# Side-chain replacements in a nanobody against a phage tail assembly protein

The nanobody covered a largely helical surface of its target, along with a glycine-rich loop and the C-terminal tail. The target was a phage tail assembly protein from Hyphomicrobiales, possibly a single domain of it. All structures and outcomes here were computed, and no affinity was measured.

Target sequence: MSEPVKVKLSTTYKLAGVETDEITIREPKVADLITVESVSNGGGNNAVLTLMIAQLSGATQPEIAQFSISDYKRCSKIVTPFLIEASADGDA

Starting nanobody: QVQLQESGGGLVQAGGSLRLSCAASGSKRPPLAMGWYRQAPGKQREFVAISDPVENKYAGSVKGRFTISRDNAKNTVYLQMNSLEPEDTAVYYCNVIILRRSYWGQGTQVTVSA

Residues were numbered sequentially along each chain, without an antibody numbering scheme. Every replacement was in the nanobody, in or beside its binding loops (CDR1, CDR2 and CDR3). Each mutant was built from and compared with the reference, the best design up to that point.

## 1. Position 31 in CDR1

Changing proline 31 to asparagine weakened predicted binding. The backbone of Pro31 had formed a hydrogen bond with target Asn45, whereas the mutant could not be placed reliably on the target. Proline restricts backbone rotation, so the more flexible asparagine may have loosened the loop.

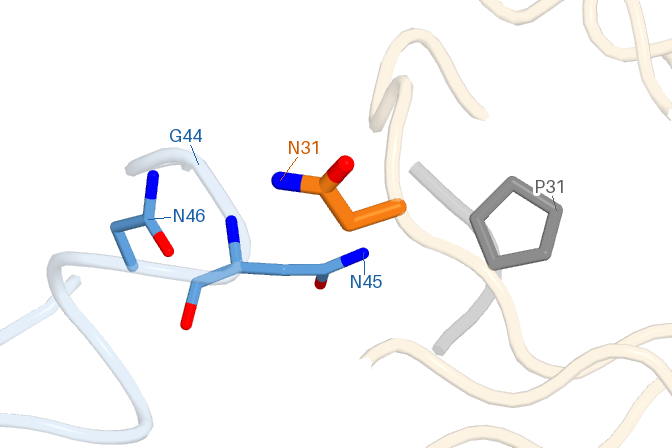
Proline 31 to asparagine, laid onto the reference pose near Gly44, Asn45 and Asn46, with the old side chain gray, the new one orange and target residues blue. Only one of the repeated predictions is pictured each time, with dashes for its possible hydrogen bonds; the text counts only contacts that most of the models share.

## 2. Positions 52 in CDR2 and 99 in CDR3

Together, aspartate 52 to glycine and leucine 99 to arginine were predicted to diminish binding. Asp52 had rested against target Thr80, and Leu99 against target Glu37. Although arginine can pair with glutamate, no dependable complex emerged, and the loss could not be assigned to either replacement.

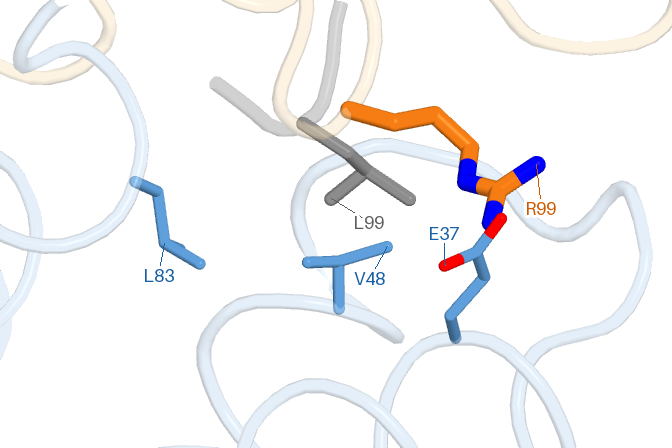
Leucine 99 to arginine, overlaid on the reference pose with target Glu37, Val48 and Leu83.

## 3. Positions 28 in CDR1 and 97 in CDR3

Predicted binding was reduced by lysine 28 to aspartate combined with isoleucine 97 to glycine. Lys28 had only grazed target Gly42, while Ile97 had packed against target Ile84. The mutant's position was uncertain. Removing that hydrophobic contact was a plausible cause, but the charge reversal could also have contributed.

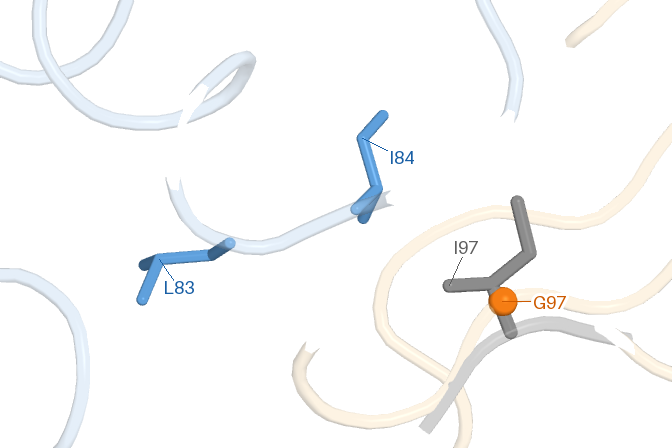
Isoleucine 97 to glycine, beside target Leu83 and Ile84.

## 4. Position 52 in CDR2

With aspartate 52 to histidine, predicted binding was weaker. The reference contact with target Thr80 could not be confirmed, because the mutant lacked a reliable binding mode. The ring may have fitted poorly where the short carboxylate had sat.

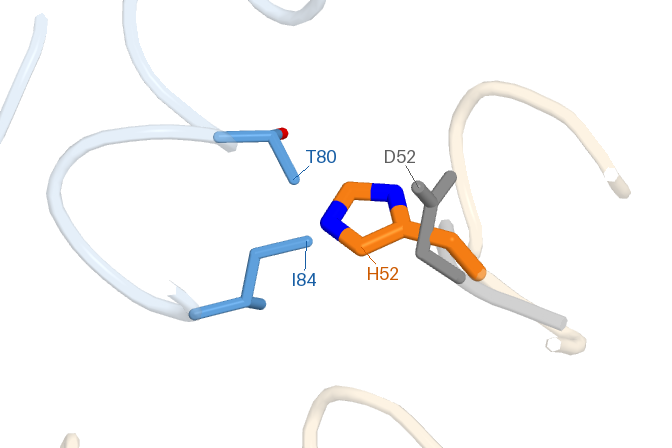
Aspartate 52 to histidine, superimposed on the reference pose near target Thr80 and Ile84.

## 5. Positions 99 and 102 in CDR3

Leucine 99 to isoleucine, made with serine 102 to glutamine, improved predicted binding. Ile99 packed on target Glu37, as leucine had. Ser102 had scarcely reached target Asp91, but Gln102 lay against Ala86, hydrogen-bonded to Asp89 and formed main-chain hydrogen bonds with Ala88 and Gly90. Nanobody Tyr103 also gained contact with target Gly90, and nanobody Asp52 with target Ile84.

A tail with small side chains leaves its backbone accessible, so pairing with CDR3 offered a likely explanation, although neither replacement was tested alone. Both were carried forward in the new reference.

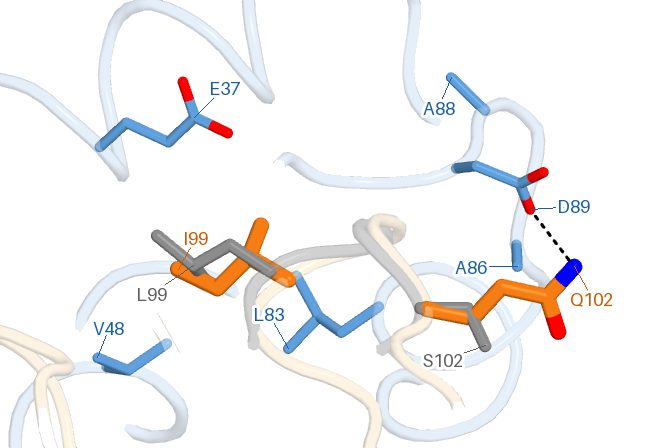
Serine 102 to glutamine and leucine 99 to isoleucine, with target Glu37, Val48, Leu83, Ala86, Ala88 and Asp89.

## 6. Position 55 in CDR2

The replacement of glutamate 55 to leucine was predicted to diminish binding. Glu55 had made only marginal contact with target Lys77, and the mutant yielded no trustworthy pose. Leucine may have forfeited a longer-range attraction to the positively charged lysine.

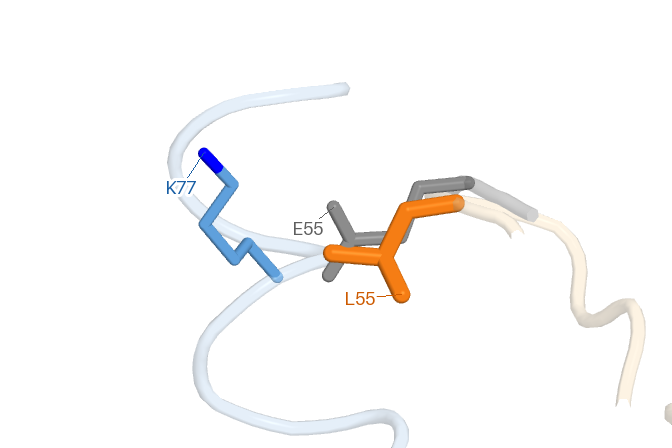
Glutamate 55 to leucine, near target Lys77.

## 7. Positions 32 in CDR1 and 52 in CDR2

When leucine 32 to phenylalanine accompanied aspartate 52 to tryptophan, predicted binding was much weaker. Leu32 had packed on target Asn45, Leu83 and Ile84, and Asp52 on target Thr80 and Ile84. The mutant could not be positioned with confidence. Both large rings were introduced beside Ile84 and may have crowded that patch.

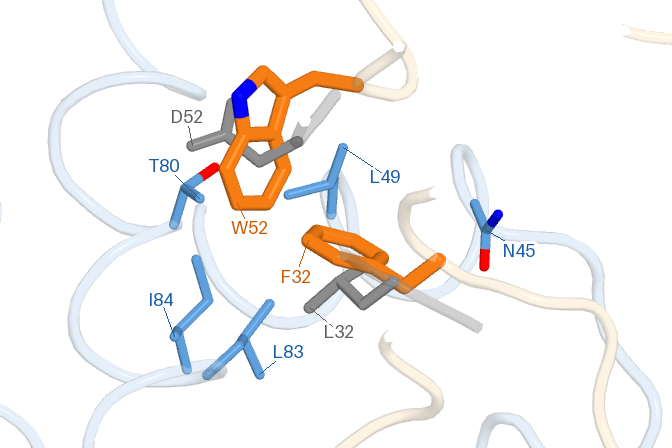
Leucine 32 to phenylalanine and aspartate 52 to tryptophan, with target Asn45, Leu49, Thr80, Leu83 and Ile84.

## 8. Position 30 in CDR1

Changing proline 30 to glutamate was predicted to boost binding. Pro30 had merely brushed target Gly43, Gly44 and Asn45. Glu30 packed against Asn45 and hydrogen-bonded to both its backbone and its side chain. A carboxylate can accept hydrogen bonds from amide groups, which probably suited this exposed start of a target helix. Glu30 was retained in the reference.

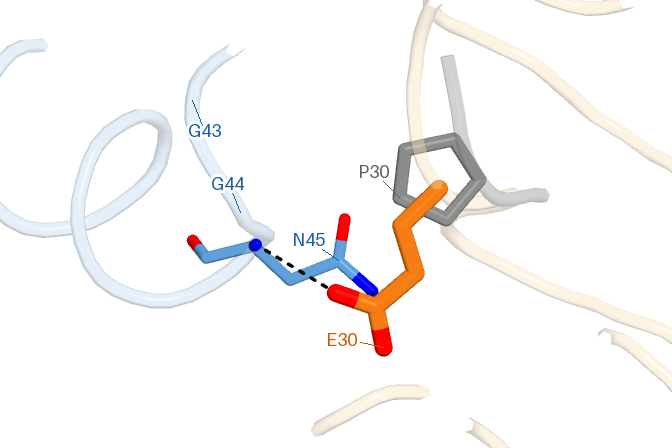
Proline 30 to glutamate, beside target Gly43, Gly44 and Asn45.

## 9. Position 99 in CDR3

Predicted binding was sharply reduced by isoleucine 99 to glutamine. Ile99 had packed against target Glu37, and the mutant had no well-defined placement. Glutamate has a nonpolar stem beneath its charged tip, which a compact hydrophobic side chain may have covered better than a flexible amide.

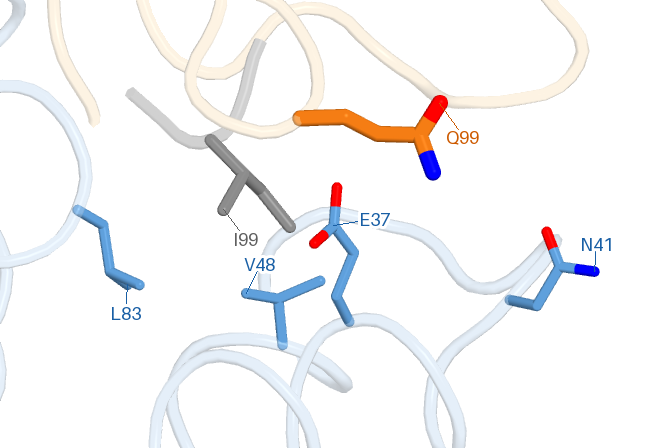
Isoleucine 99 to glutamine, laid onto the reference pose with target Glu37, Asn41, Val48 and Leu83.

## 10. Position 99 in CDR3

Isoleucine 99 to lysine also made predicted binding far weaker. Despite the opposite charge of target Glu37, no credible complex was obtained to show a salt bridge replacing the packing of Ile99. Together with the glutamine mutant and the earlier arginine-containing one, this suggested that the position favored nonpolar packing over charge pairing.

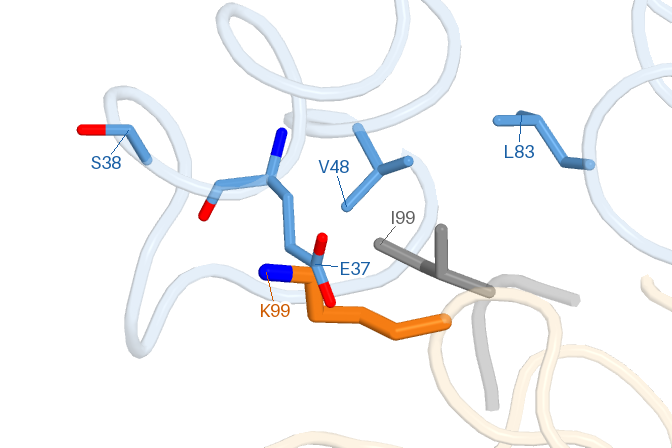
Isoleucine 99 to lysine, overlaid on the reference pose with target Glu37, Ser38, Val48 and Leu83.

## 11. Positions 55 in CDR2 and 102 in CDR3

The mutant carrying glutamate 55 to tryptophan and glutamine 102 to histidine had weaker predicted binding. Trp55 packed against target Lys77, which glutamate had hardly contacted. His102 kept the contact with target Ala86, but hydrogen-bonded to the backbone of Ile84 instead of Ala88. The added packing may not have offset the lost negative charge or the altered hold on the tail; these effects were not separated.

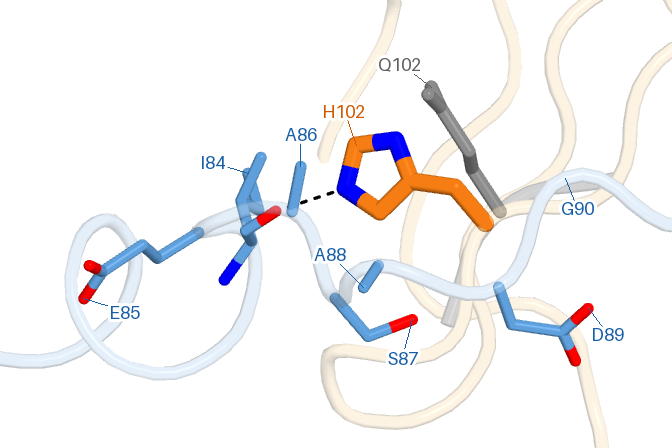
Glutamine 102 to histidine, alongside target Ile84 through Gly90.

## 12. Position 31 in CDR1

Proline 31 to leucine greatly reduced predicted binding. The modelled complex was too uncertain to show whether the backbone hydrogen bond to target Asn45 survived. As with asparagine, the side chain probably could not supply the backbone constraint of proline.

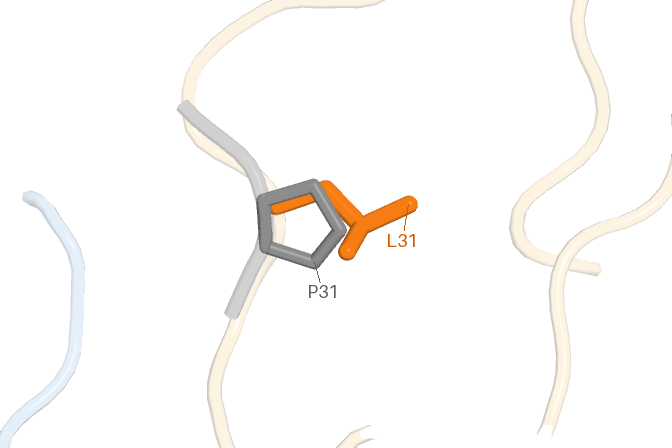
Proline 31 to leucine, with no target residue close enough to be drawn.

## 13. Positions 32 and 33 in CDR1

Combining leucine 32 to phenylalanine with alanine 33 to valine weakened predicted binding. Phe32 kept the leucine's contacts with target Asn45, Leu83 and Ile84 and extended to Leu49 and Thr80. Val33 packed on target Ile84, which alanine had only skimmed, and nanobody Pro53 gained contact with target Asn45. These added contacts did not explain the decline.

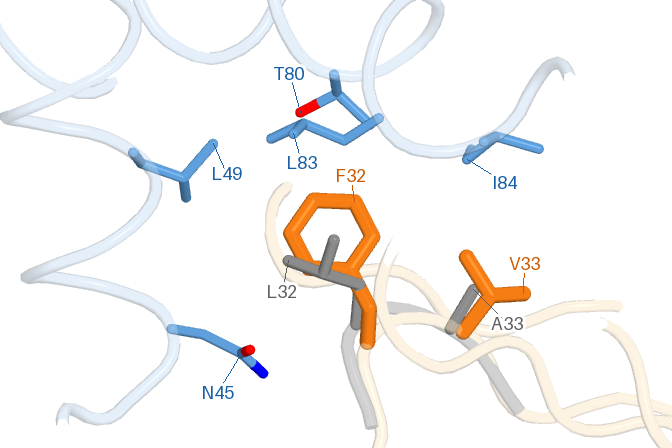
Leucine 32 to phenylalanine and alanine 33 to valine, with target Asn45, Leu49, Thr80, Leu83 and Ile84.

## 14. Position 31 in CDR1

After the replacement of proline 31 to glycine, predicted binding was much weaker. Gly31 retained the backbone hydrogen bond to target Asn45, so that bond alone did not account for the value of proline. The asparagine, leucine and glycine mutants were all consistent with the ring holding CDR1 in a favorable shape.

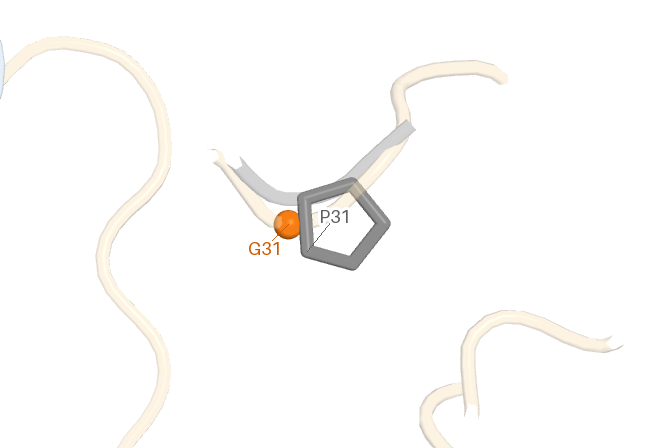
Proline 31 to glycine, with no target residue within drawing range.

## 15. Position 54 in CDR2

Valine 54 to proline was predicted to diminish binding markedly. Val54 had lain against target Ser76 and Lys77, and no reliable arrangement was found for the mutant. A proline directly after nanobody Pro53 may have distorted CDR2, besides removing the branched side chain that met the helix.

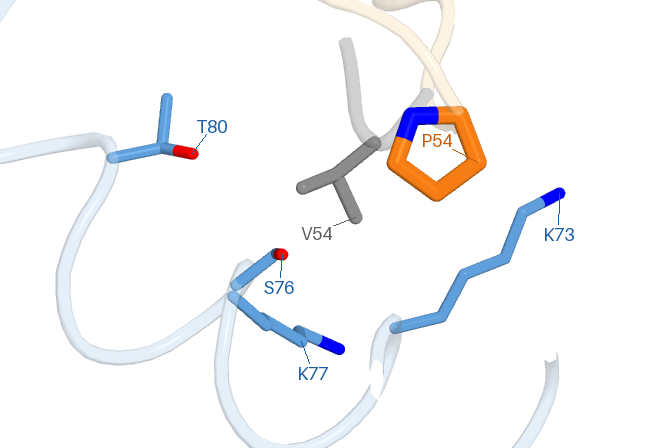
Valine 54 to proline, superimposed on the reference pose with target Lys73, Ser76, Lys77 and Thr80.

## 16. Positions 32 in CDR1 and 100 in CDR3

With leucine 32 to phenylalanine and arginine 100 to phenylalanine, predicted binding was stronger. Phe32 again added target Leu49 and Thr80 to the leucine's contacts. Arg100 had packed on target Leu33 and Leu83 and hydrogen-bonded to the backbone of Phe82, Leu83 and Glu85. Phe100 gave up those bonds, kept the packing, reached target Val36, Glu37, Val48 and Met52, and formed a main-chain hydrogen bond with Ala88.

Elsewhere, nanobody Arg29 gained contact with target Gly42 and a hydrogen bond to the Gly43 backbone. Nanobody Ile50 met target Ile84, while nanobody Asp52 lost contact with target Thr80.

The mostly hydrophobic pocket around position 100 probably suited an aromatic ring better than a charged group. Phe32 had appeared in two mutants with weaker predicted binding, which hinted that Phe100 mattered, but neither replacement was isolated. Both were kept.

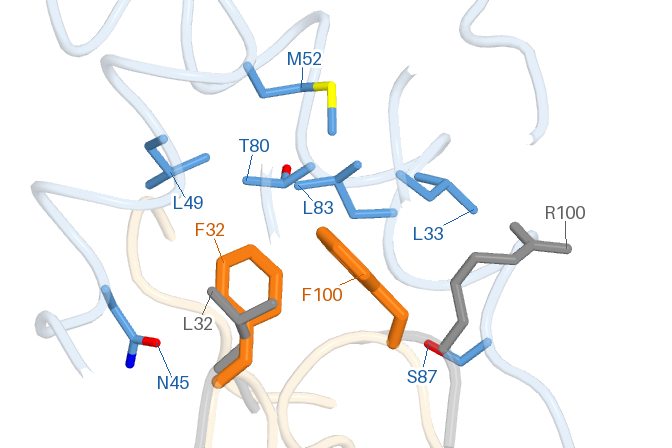
Arginine 100 to phenylalanine and leucine 32 to phenylalanine, with target Leu33, Asn45, Leu49, Met52, Thr80, Leu83 and Ser87.

## Features favored by the predictions

The best design carried Glu30, Phe32, Ile99, Phe100 and Gln102. Its predicted binding was much stronger than that of the starting nanobody, although the modelled interface was only moderately confident.

Final nanobody: QVQLQESGGGLVQAGGSLRLSCAASGSKREPFAMGWYRQAPGKQREFVAISDPVENKYAGSVKGRFTISRDNAKNTVYLQMNSLEPEDTAVYYCNVIIIFRQYWGQGTQVTVSA

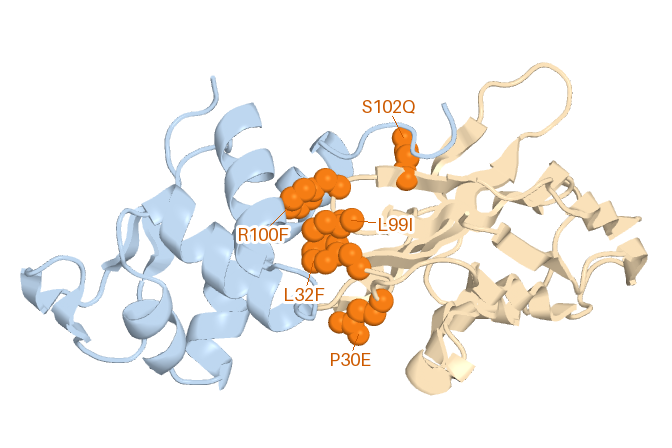
The final complex, with the target pale blue, the nanobody pale orange and side chains differing from the start as orange spheres.

The predictions favored a hydrophobic center on the target's helices. Nanobody Phe100 occupied the pocket lined by target Leu33, Val36, Val48, Met52 and Leu83, while nanobody Phe32 covered target Leu49, Thr80, Leu83 and Ile84; these rings were favored as a pair. Branched aliphatic residues suited nanobody position 99, against target Glu37, and position 54, against target Ser76 and Lys77.

Polar contacts were favored at the edges. Nanobody Glu30 and the backbone of a rigid Pro31 engaged target Asn45, and nanobody Arg29 bonded to target Ser40 and Gly43. In CDR3, Arg101 formed a salt bridge with target Glu37, and Gln102 paired with the backbone of the target's tail.

The predictions argued against replacing nanobody Pro31, placing long polar or positive side chains at 99, or putting proline at 54. Bulky rings at 52 and hydrophobic residues in place of Glu55 were also disfavored, partly on evidence from combined replacements. Additional contacts alone did not ensure stronger predicted binding.